# Notebook: antibody mutations against the helix-turn-helix domain of Mga

An isoleucine with glutamates for neighbors is the most distinctive feature of this site: a greasy side chain, suited to hydrophobic contact, set among negative charges. It belongs to the Mga helix-turn-helix domain-containing protein from Bacillota, and the binder is an antibody Fv. Poses and binding effects alike were computed from modeled structures; none has been tested at the bench.

Target sequence: MYYLGVPNMAQKGMKMVNTQLLKKKIKSSGLKMKYLAKKLGISQYGLSLKIDGVNEFKASEIKIISQELKIGPEEKEIIFFT

Starting binder, heavy and light chains: VH: QVQLVQSGAEVKKPGSSVKVSCKASGGTSSDLLISWVRQAPGQGLEWMGWIFLHDGDPNYAQKFQGRVIITADESSNTAYMELNSLKSEDTAVYYCAKLEVVRLNGGGPGHTLIFDIWGQGTMVTVSS VL: DIVLTQTPLSLPVSLGDQASISCRSSQSLLASNGDNLLHWYLQKPGQSPKLLIYKNFNRGSGVPDRFSGSGSGTDFTLKISRVEAEDLGVYFCSQSLSVNSLTFGAGTKLELK

Backbone model:
Amino acid sequence: MYYLGVPNMAQKGMKMVNTQLLKKKIKSSGLKMKYLAKKLGISQYGLSLKIDGVNEFKASEIKIISQELKIGPEEKEIIFFT
Amino acid sequence: QVQLVQSGAEVKKPGSSVKVSCKASGGTSSDLLISWVRQAPGQGLEWMGWIFLHDGDPNYAQKFQGRVIITADESSNTAYMELNSLKSEDTAVYYCAKLEVVRLNGGGPGHTLIFDIWGQGTMVTVSS
Amino acid sequence: DIVLTQTPLSLPVSLGDQASISCRSSQSLLASNGDNLLHWYLQKPGQSPKLLIYKNFNRGSGVPDRFSGSGSGTDFTLKISRVEAEDLGVYFCSQSLSVNSLTFGAGTKLELK
């Protein structure tokens, strides 16, 4: 089996989300997981995996979730681009 | 550009609390990352924690977790640091500083934090 | 926490001397992209600290080119090619490998002999 067409996450310098900061931000916002998942166009389970760092956020998802949580440019860097 | 002005010196008794303010002015950004750092007389620098002014969610150095409360008032562009259960070893100059998020070269993920602009410092003396 | 060990703690100099200050880290500060996440600050007598060097090789705004950083990984050196009176004070190295843990060296006092 050849890996062509499937990204090798380890070779691409996979981003590591700061799970603790992101969870704190979501909690303080008062926004529900169901609402955020709907805004991202993914399931609640899918969102939880991204928040826990199991799956990577897409650039479009970072943009949307940052807008919903009112995360500014510098805070975005420390949460999503660790 | 951005300037940080801190509240005046304080003399406190052991067991009491102190709250130091740090008002940001100038600049064009409302997304300021303010850090607190202390320096005991003749000693080095010790990071205490940071907060974004706009959202009020602090992060603490592990040493100070449970003793320090860092807050922000976005409407006045002011950060606060409150240290409780004061002891004589808490005698120090307390600085606020604006952190700058610096991206790593080469386009990969990652960043580092530098202390860009510092307040003038607030002397807190704890004595009986 | 990452421990930064500075040597010497006191460095007596004459004006015009070259000075070197060492900072050793308990862990590598080399990021995956090759950047060294080691910074230097100068605190002049009676003043707040000010940024001198960031990511080991980059001078802060207005910092003269007589200041330079060298080293990588765990061993770093700040060099001053010709000490001037305005350079006197305490030099601190600092690291921010993680946003949750920022640490400083104990400082090196650059003073006239």

Numbering runs sequentially along each chain as shown. The isoleucine is target I78, with E74, E75 and E77 nearby and F81 and T82 beyond. K24 and K25 add positive charge on another side. In the starting model, heavy-chain W50 and F52 (CDR-H2), heavy-chain V101 and H111 (CDR-H3) and light-chain V99 (CDR-L3) all packed against I78. Heavy-chain D55 paired with K25, and heavy-chain R103 with E77.

## Step 1: heavy-chain H54A + D55R + H111N

Carrying heavy-chain H54A + D55R + H111N, the complex with the target was predicted to be less stable than the starting design, which stayed the best design so far. In CDR-H2, H54 had hydrogen-bonded to E75 and to the backbone of K70, while D55 formed a salt bridge with K25. In CDR-H3, H111 packed on I78 and T82 and hydrogen-bonded to the backbones of E77 and F81. The variant's model was too uncertain to show what replaced these contacts. D55R probably contributed, since arginine would repel K25 where aspartate attracted it, but the three mutations were not separated.

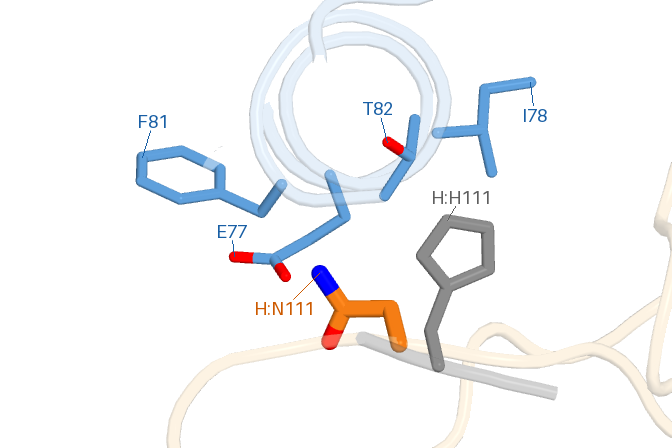
Heavy-chain H111N laid onto the earlier design's pose, old side chain gray, new one orange, and target residues E77, I78, F81 and T82 blue. Throughout, dashed lines are the polar contacts of just the one model drawn; the text counts only contacts that most of the models share.

## Step 2: heavy-chain D57L + light-chain L97Q

Entry — heavy-chain D57L + light-chain L97Q, binder against the target: a predicted improvement on the best design so far. Both mutations were carried forward. D57, in CDR-H2, had made a hydrogen bond to S28. L57 gave that up and packed on K24, K25 and S28 instead. Leucine probably suited this spot by lying against the long carbon chains of the lysines. Light-chain position 97, in CDR-L3, had no steady target contact before or after, so its share of the gain was unclear.

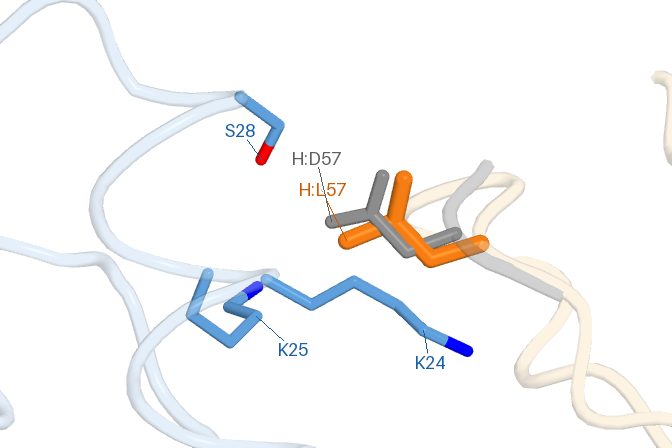
Heavy-chain D57L beside target residues K24, K25 and S28.

## Step 3: heavy-chain S30N + R103K

Under heavy-chain S30N + R103K, predicted affinity for the target held steady, and the step 2 design remained the best design so far. Position 30, in CDR-H1, had no steady contact with either side chain. In CDR-H3, R103 had packed on E77 and formed a salt bridge with it, and K103 did both as well. The likely reason for the tie is that lysine kept the positive charge facing E77.

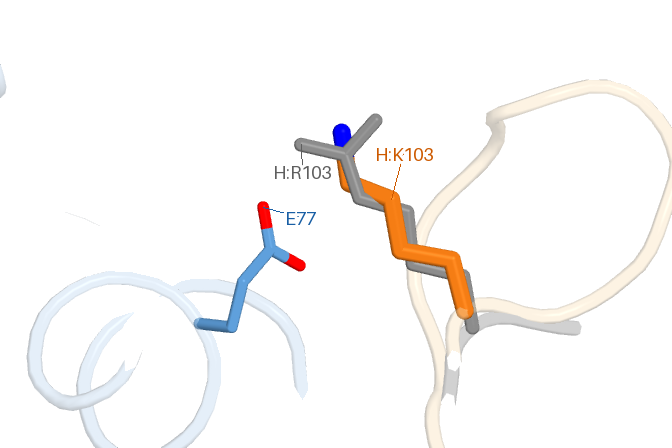
Heavy-chain R103K beside target residue E77.

## Step 4: heavy-chain D55S + G108V + light-chain S101P

For the binder in complex with the target, the heavy-chain D55S + G108V + light-chain S101P variant was predicted to be a strongly affinity-reducing change, and it was set aside. D55 had held its salt bridge with K25 while sitting close to the like charge of E75. Neither G108 in CDR-H3 nor light-chain S101 in CDR-L3 had touched the target steadily. No dependable arrangement emerged for the variant. Serine could not replace the charge pairing with K25, but valine and proline also alter how freely a loop bends, so the large drop could not be assigned to one mutation.

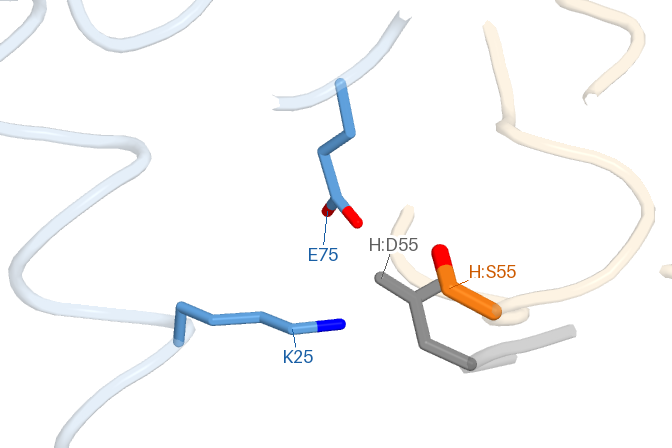
Heavy-chain D55S beside target residues K25 and E75.

## Step 5: heavy-chain H54Y + N59K + E100R

Binding verdict, heavy-chain H54Y + N59K + E100R in the binder: predicted to be much worsened, so the step 2 design stayed in place. In that design H54 made only light contact with K25, K70 and E75. N59, also in CDR-H2, brushed L21 and K24, and E100 in CDR-H3 grazed E74. The new contacts could not be read with confidence. One plausible cost was N59K, which brought a second positive charge near K24; the combination did not show how much it mattered.

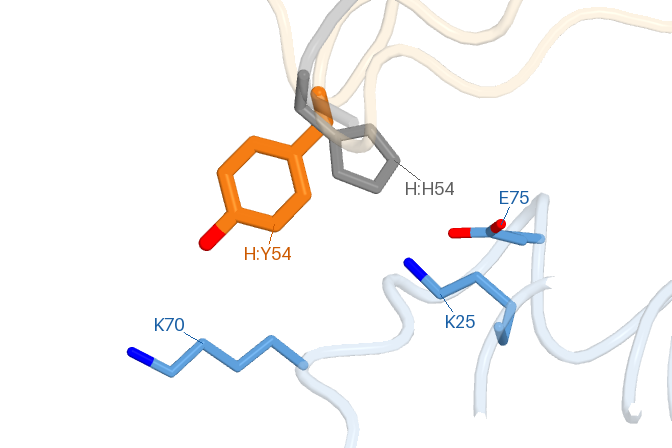
Heavy-chain H54Y laid onto the earlier design's pose, with target residues K25, K70 and E75.

## Step 6: heavy-chain H111F + light-chain N33S

Carrying heavy-chain H111F + light-chain N33S, the complex was predicted to be less stable than the best design so far, which was kept. H111 had packed on I78 and T82 while its side chain hydrogen-bonded to the backbone of F81. F111 still packed on I78 and T82 and added F81, but the hydrogen bond was gone. Phenylalanine has no polar group to make one, which may explain part of the loss. Contacts elsewhere also disappeared: heavy-chain F52 with E74, the backbone bond from heavy-chain P58 to K24, and light-chain V99 with I78. Light-chain position 33, in CDR-L1, had no steady contact either way.

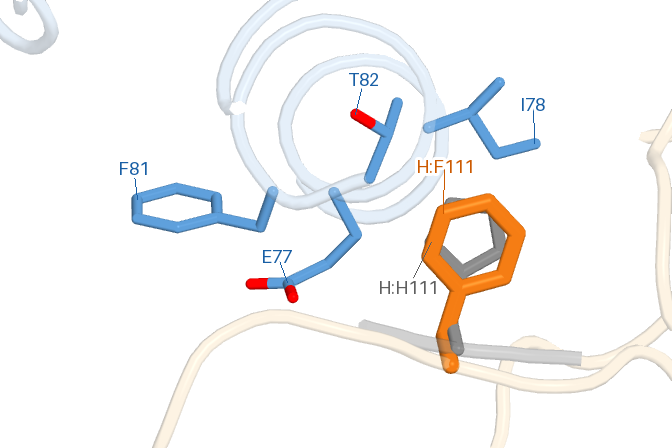
Heavy-chain H111F beside target residues E77, I78, F81 and T82.

## Step 7: heavy-chain W50Y + R103N + light-chain N100H

Entry — heavy-chain W50Y + R103N + light-chain N100H, binder against the target: a large predicted regression from the best design so far, which did not change. The binder settled in a different pose. W50 had packed on L21, whereas Y50 met V54 and hydrogen-bonded to its backbone. R103 had paired with E77, but N103 found no steady partner. Light-chain N100, in CDR-L3, had barely reached Q20; H100 bonded to the backbone of G53. Uncharged asparagine could not replace the salt bridge with E77, a likely cost, though the shifted pose blurred each mutation's part.

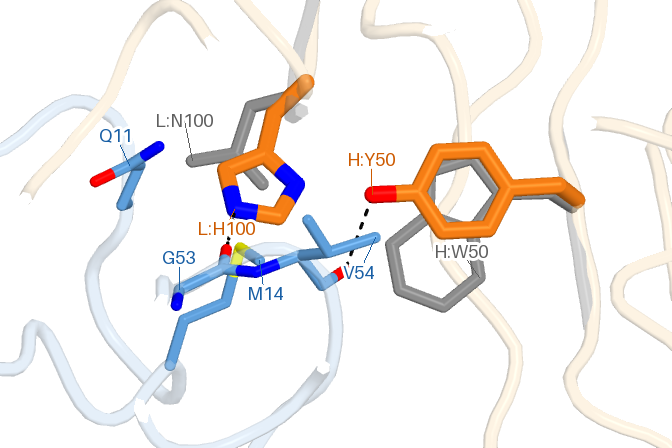
Heavy-chain W50Y and light-chain N100H, with the old binder laid onto the new pose and target residues Q11, M14, G53 and V54.

## Step 8: heavy-chain V101R + H111M

Under heavy-chain V101R + H111M, predicted affinity for the target went down sharply, and the variant was not kept. V101, in CDR-H3, had packed on E74, E77 and I78, beside H111's packing on I78 and T82 and its bond to the F81 backbone. The replacement contacts were too poorly resolved to interpret. Arginine might have been expected to welcome the glutamates, but its charge was probably a poor match for the greasy contact with I78. H111M changed alongside it, so the blame stayed shared.

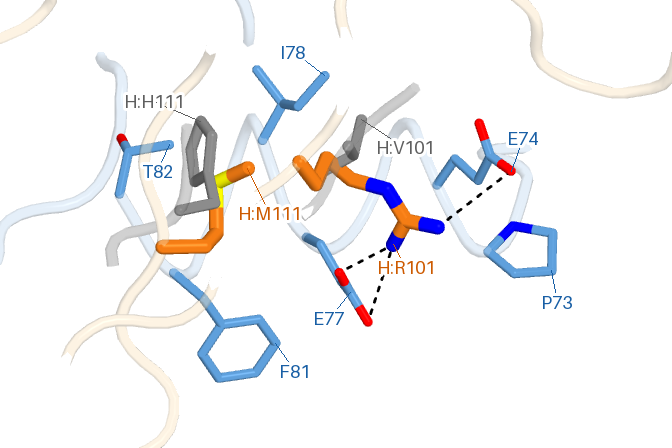
Heavy-chain V101R and H111M near target residues P73, E74, E77, I78, F81 and T82.

## Step 9: heavy-chain D31S + F52N

For the binder in complex with the target, the heavy-chain D31S + F52N variant was predicted to be an affinity-neutral change, so the best design so far was retained. D31, in CDR-H1, had hydrogen-bonded to the backbone of E74 but lay near the like charge of E75. S31 only skimmed G72 and E74. F52 had packed on E74, E75 and I78; N52 kept just E75, adding a hydrogen bond to it. Meanwhile heavy-chain L33 and W50 gained packing on E75, and heavy-chain N59 bonded to K24. These gains, with less negative charge near E75, may have offset the lost packing.

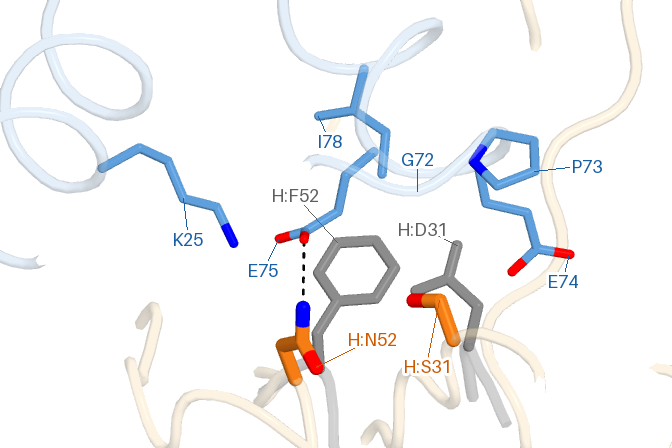
Heavy-chain D31S and F52N near target residues K25, G72, P73, E74, E75 and I78.

## Step 10: heavy-chain F52Y + L99K + light-chain V99S

Binding verdict, heavy-chain F52Y + L99K + light-chain V99S in the binder: predicted to be much worsened, and nothing was carried forward. F52 had packed on E74, E75 and I78, and light-chain V99 on I78. Heavy-chain L99, in CDR-H3, had only grazed E74. The variant yielded no trustworthy interface to compare. Replacing valine with small, polar serine probably weakened the greasy contact with I78, but the other two mutations could have contributed too.

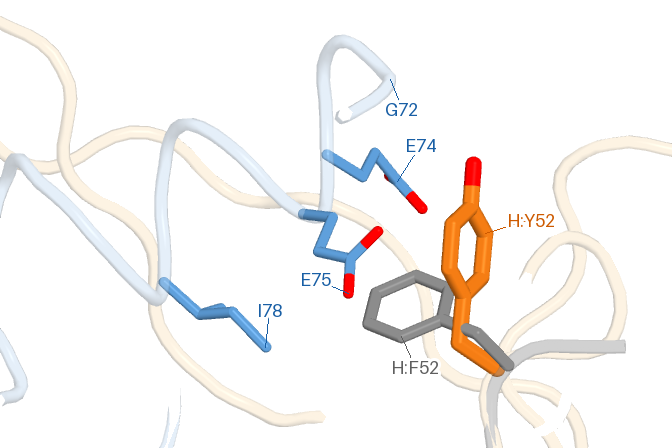
Heavy-chain F52Y laid onto the earlier design's pose, with target residues G72, E74, E75 and I78.

## Step 11: heavy-chain H54D + H111F + light-chain Q97L

Carrying heavy-chain H54D + H111F + light-chain Q97L, the complex was predicted to be far less stable than the best design so far, which remained from step 2. H54 had lightly touched K25, K70 and E75, and H111 had combined packing on I78 and T82 with its bond to the F81 backbone. Light-chain Q97L restored the starting leucine at a position without steady contact. The variant's binding arrangement stayed unresolved. As in step 6, phenylalanine could not supply histidine's polar bond, but that alone did not account for the larger drop.

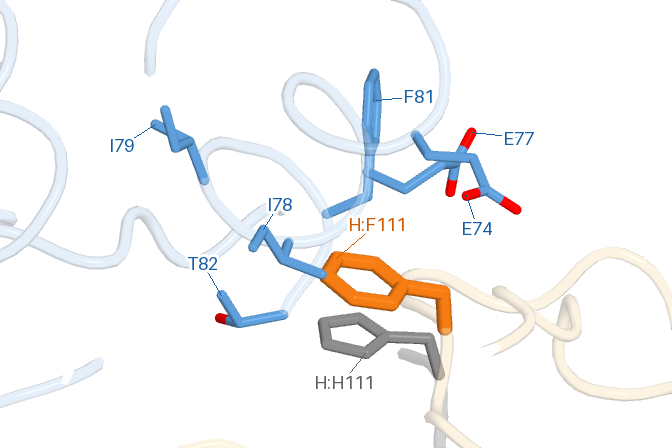
Heavy-chain H111F laid onto the earlier design's pose, with target residues E74, E77, I78, I79, F81 and T82.

## Step 12: heavy-chain H54K + light-chain Q97L

Entry — heavy-chain H54K + light-chain Q97L, binder against the target: a predicted regression from the best design so far, which held its place. H54's light contacts with K25, K70 and E75 shrank to a faint touch on K70 from K54. Light-chain position 97 again had no steady contact. Lysine's positive charge was probably unwelcome near K25 and K70, though the return to leucine at light-chain 97 could not be ruled out as a cause.

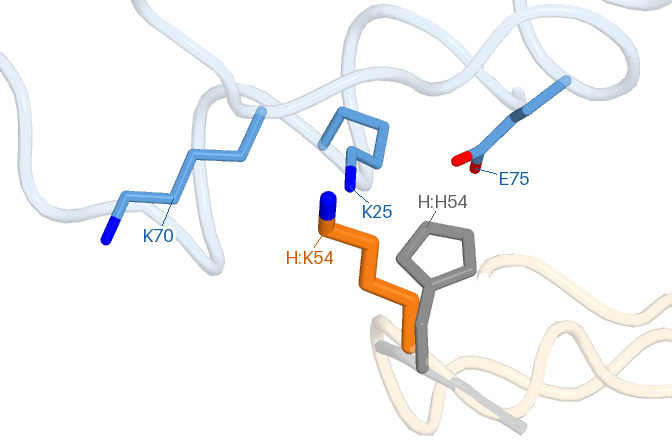
Heavy-chain H54K beside target residues K25, K70 and E75.

## Step 13: heavy-chain R103K + L113Y

Under heavy-chain R103K + L113Y, predicted affinity for the target went down by a large margin, and both mutations were dropped. R103 had packed on and paired with E77, while L113, also in CDR-H3, had only skimmed I78. The model gave no reliable view of the new side chains. Since R103K had accompanied a neutral result in step 3, the larger, more polar tyrosine at 113 was the likelier source of trouble.

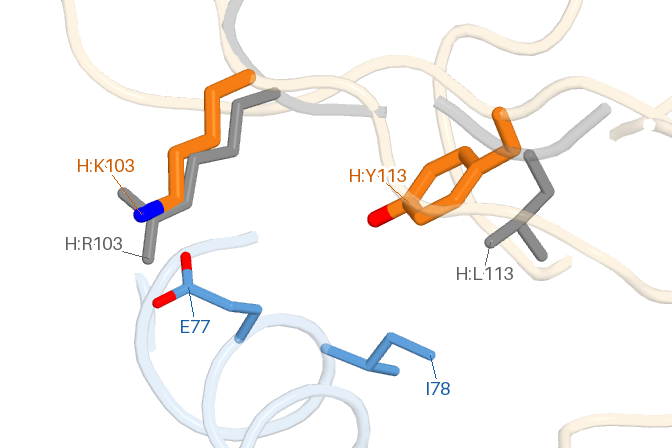
Heavy-chain R103K and L113Y near target residues E77 and I78.

## Step 14: heavy-chain N59S + G110E + H111Y

For the binder in complex with the target, the heavy-chain N59S + G110E + H111Y variant was predicted to be a strongly affinity-reducing change and was discarded. N59 had brushed L21 and K24. G110, in CDR-H3, had shared a backbone-to-backbone hydrogen bond with F81, next to H111's own contacts with I78, T82 and F81. Where these groups went could not be established. Glutamate probably fit badly at 110, adding bulk and charge where glycine had none, but three changes at once left the cause open.

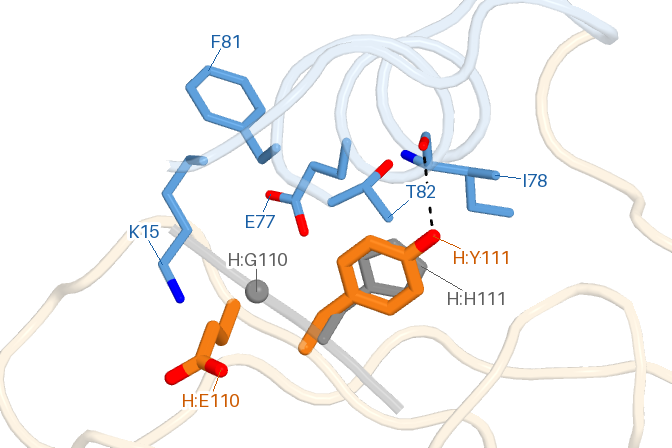
Heavy-chain G110E and H111Y near target residues K15, E77, I78, F81 and T82.

## Step 15: heavy-chain H111M + light-chain N100A

Binding verdict, heavy-chain H111M + light-chain N100A in the binder: predicted to be worsened, with no change to the best design so far. M111 still packed on I78 but lost T82, and its link to F81 ran backbone to backbone instead of through the side chain. Light-chain N100's faint touch on Q20 vanished with alanine. Methionine's nonpolar side chain could not make histidine's hydrogen bond, a probable part of the loss.

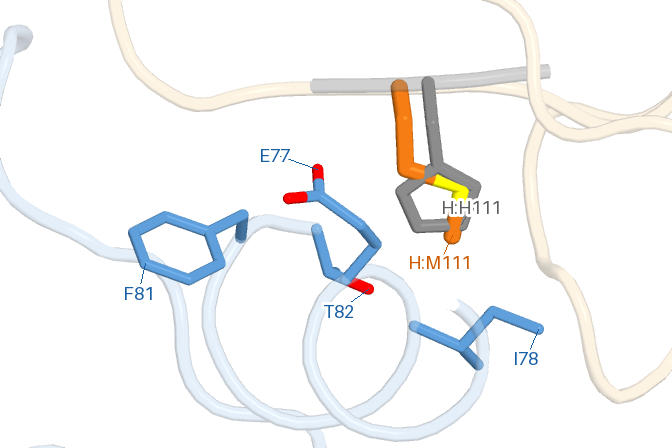
Heavy-chain H111M beside target residues E77, I78, F81 and T82.

## Step 16: heavy-chain D55Y + H111S + light-chain N100I

Carrying heavy-chain D55Y + H111S + light-chain N100I, the complex was predicted to be far less stable than the best design so far, and the variant went no further. D55 had its salt bridge with K25, H111 its packing and F81 backbone bond, and light-chain N100 its slight touch on Q20. None of the replacements could be placed with confidence. Serine at 111 was probably too small to match histidine's packing on I78 and T82, but the step did not isolate it.

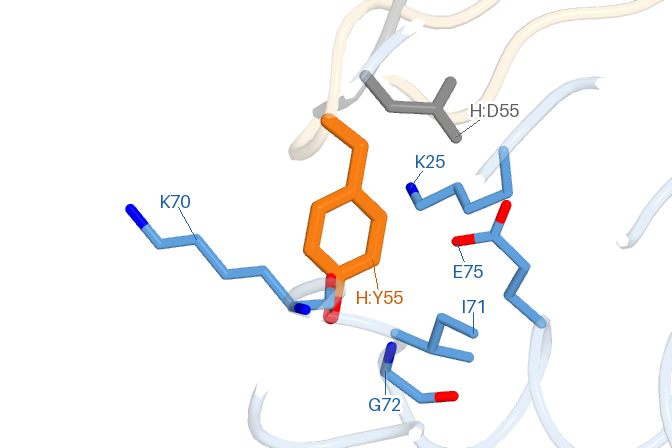
Heavy-chain D55Y near target residues K25, K70, I71, G72 and E75.

## Step 17: heavy-chain P58S + R103K + N105S

Entry — heavy-chain P58S + R103K + N105S, binder against the target: a predicted improvement on the best design so far. All three mutations were carried forward. S58, in CDR-H2, kept the backbone hydrogen bond to K24 that P58 had made, and K103 kept both packing and salt bridge with E77. Position 105, in CDR-H3, had no steady contact before or after. Nearby, heavy-chain L57 gained packing on E75 and lost S28. These modest shifts did not clearly explain the gain.

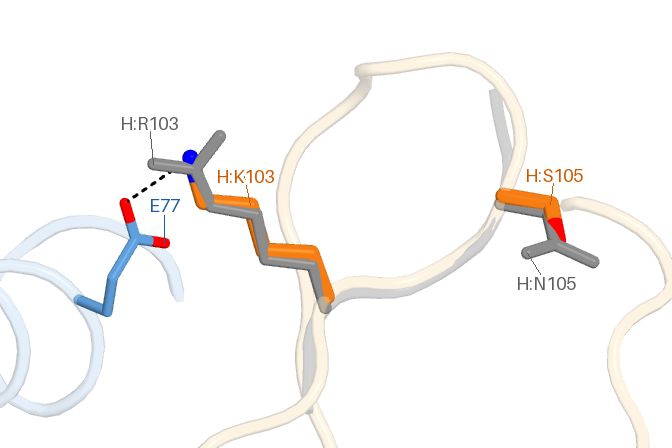
Heavy-chain R103K and N105S near target residue E77.

## Step 18: heavy-chain D55S + light-chain L37Y

Under heavy-chain D55S + light-chain L37Y, predicted affinity for the target went up, and both mutations joined the best design so far. S55 traded the salt bridge with K25 for a hydrogen bond to E75. Light-chain Y37, in CDR-L1, lightly touched K15, which L37 had not. Heavy-chain W50 also gained packing on I78 and H111 on E77, while K103 lost its salt bridge but still packed on E77. Removing aspartate's negative charge near E75 may have helped. D55S had also been present in step 4's large drop, so its effect appeared to depend on its companions or background.

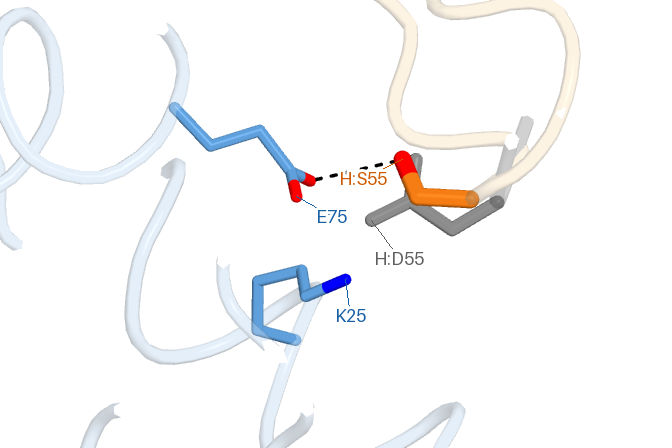
Heavy-chain D55S beside target residues K25 and E75.

## The final design

The design from step 18 was the overall best, with a large predicted gain over the start. It combined heavy-chain D55S, D57L, P58S, R103K and N105S with light-chain L37Y and L97Q.

Final binder, heavy and light chains: VH: QVQLVQSGAEVKKPGSSVKVSCKASGGTSSDLLISWVRQAPGQGLEWMGWIFLHSGLSNYAQKFQGRVIITADESSNTAYMELNSLKSEDTAVYYCAKLEVVKLSGGGPGHTLIFDIWGQGTMVTVSS VL: DIVLTQTPLSLPVSLGDQASISCRSSQSLLASNGDNYLHWYLQKPGQSPKLLIYKNFNRGSGVPDRFSGSGSGTDFTLKISRVEAEDLGVYFCSQSQSVNSLTFGAGTKLELK

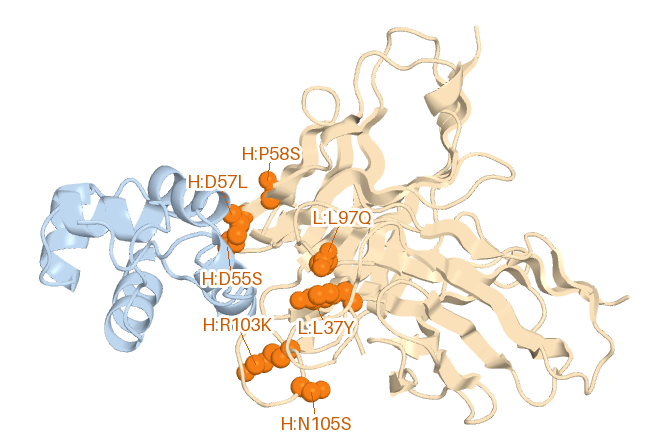
The whole final complex, target pale blue and binder pale orange, with side chains that differ from the start shown as orange spheres.

## What this target wants from a binder

The predictions favored a greasy center over I78, built from heavy-chain W50, F52 and V101 with light-chain V99. Polar or charged replacements at W50, V101 and light-chain V99 appeared only in losing combinations. F52 was less strict: asparagine took part in a neutral result when D31S came with it.

Heavy-chain 111 favored histidine, which joined packing on I78 and T82 to a hydrogen bond with the F81 backbone. Asparagine, phenylalanine, methionine, tyrosine and serine all featured in predicted losses, though never alone. Next to it, glycine at 110 offered a backbone bond to F81, and the one trial of glutamate there fared badly in company.

Facing E77, heavy-chain 103 favored a positive side chain; lysine served as well as arginine in a neutral pairing and was part of a gain. Near the lysines, leucine at heavy-chain 57 looked useful for packing on K24 and K25, and position 58 needed mainly its backbone bond to K24.

At heavy-chain 55, serine's bond to E75 was part of the final gain, but its earlier failure in other company calls for caution. Arginine and tyrosine there fell only in combinations. Histidine at heavy-chain 54 also outlasted alanine, tyrosine, aspartate and lysine, again without a clean test of any. Overall, the predictions favor keeping the greasy contacts on I78, answering E77 with positive charge, and avoiding extra positive charge beside K24, K25 and K70.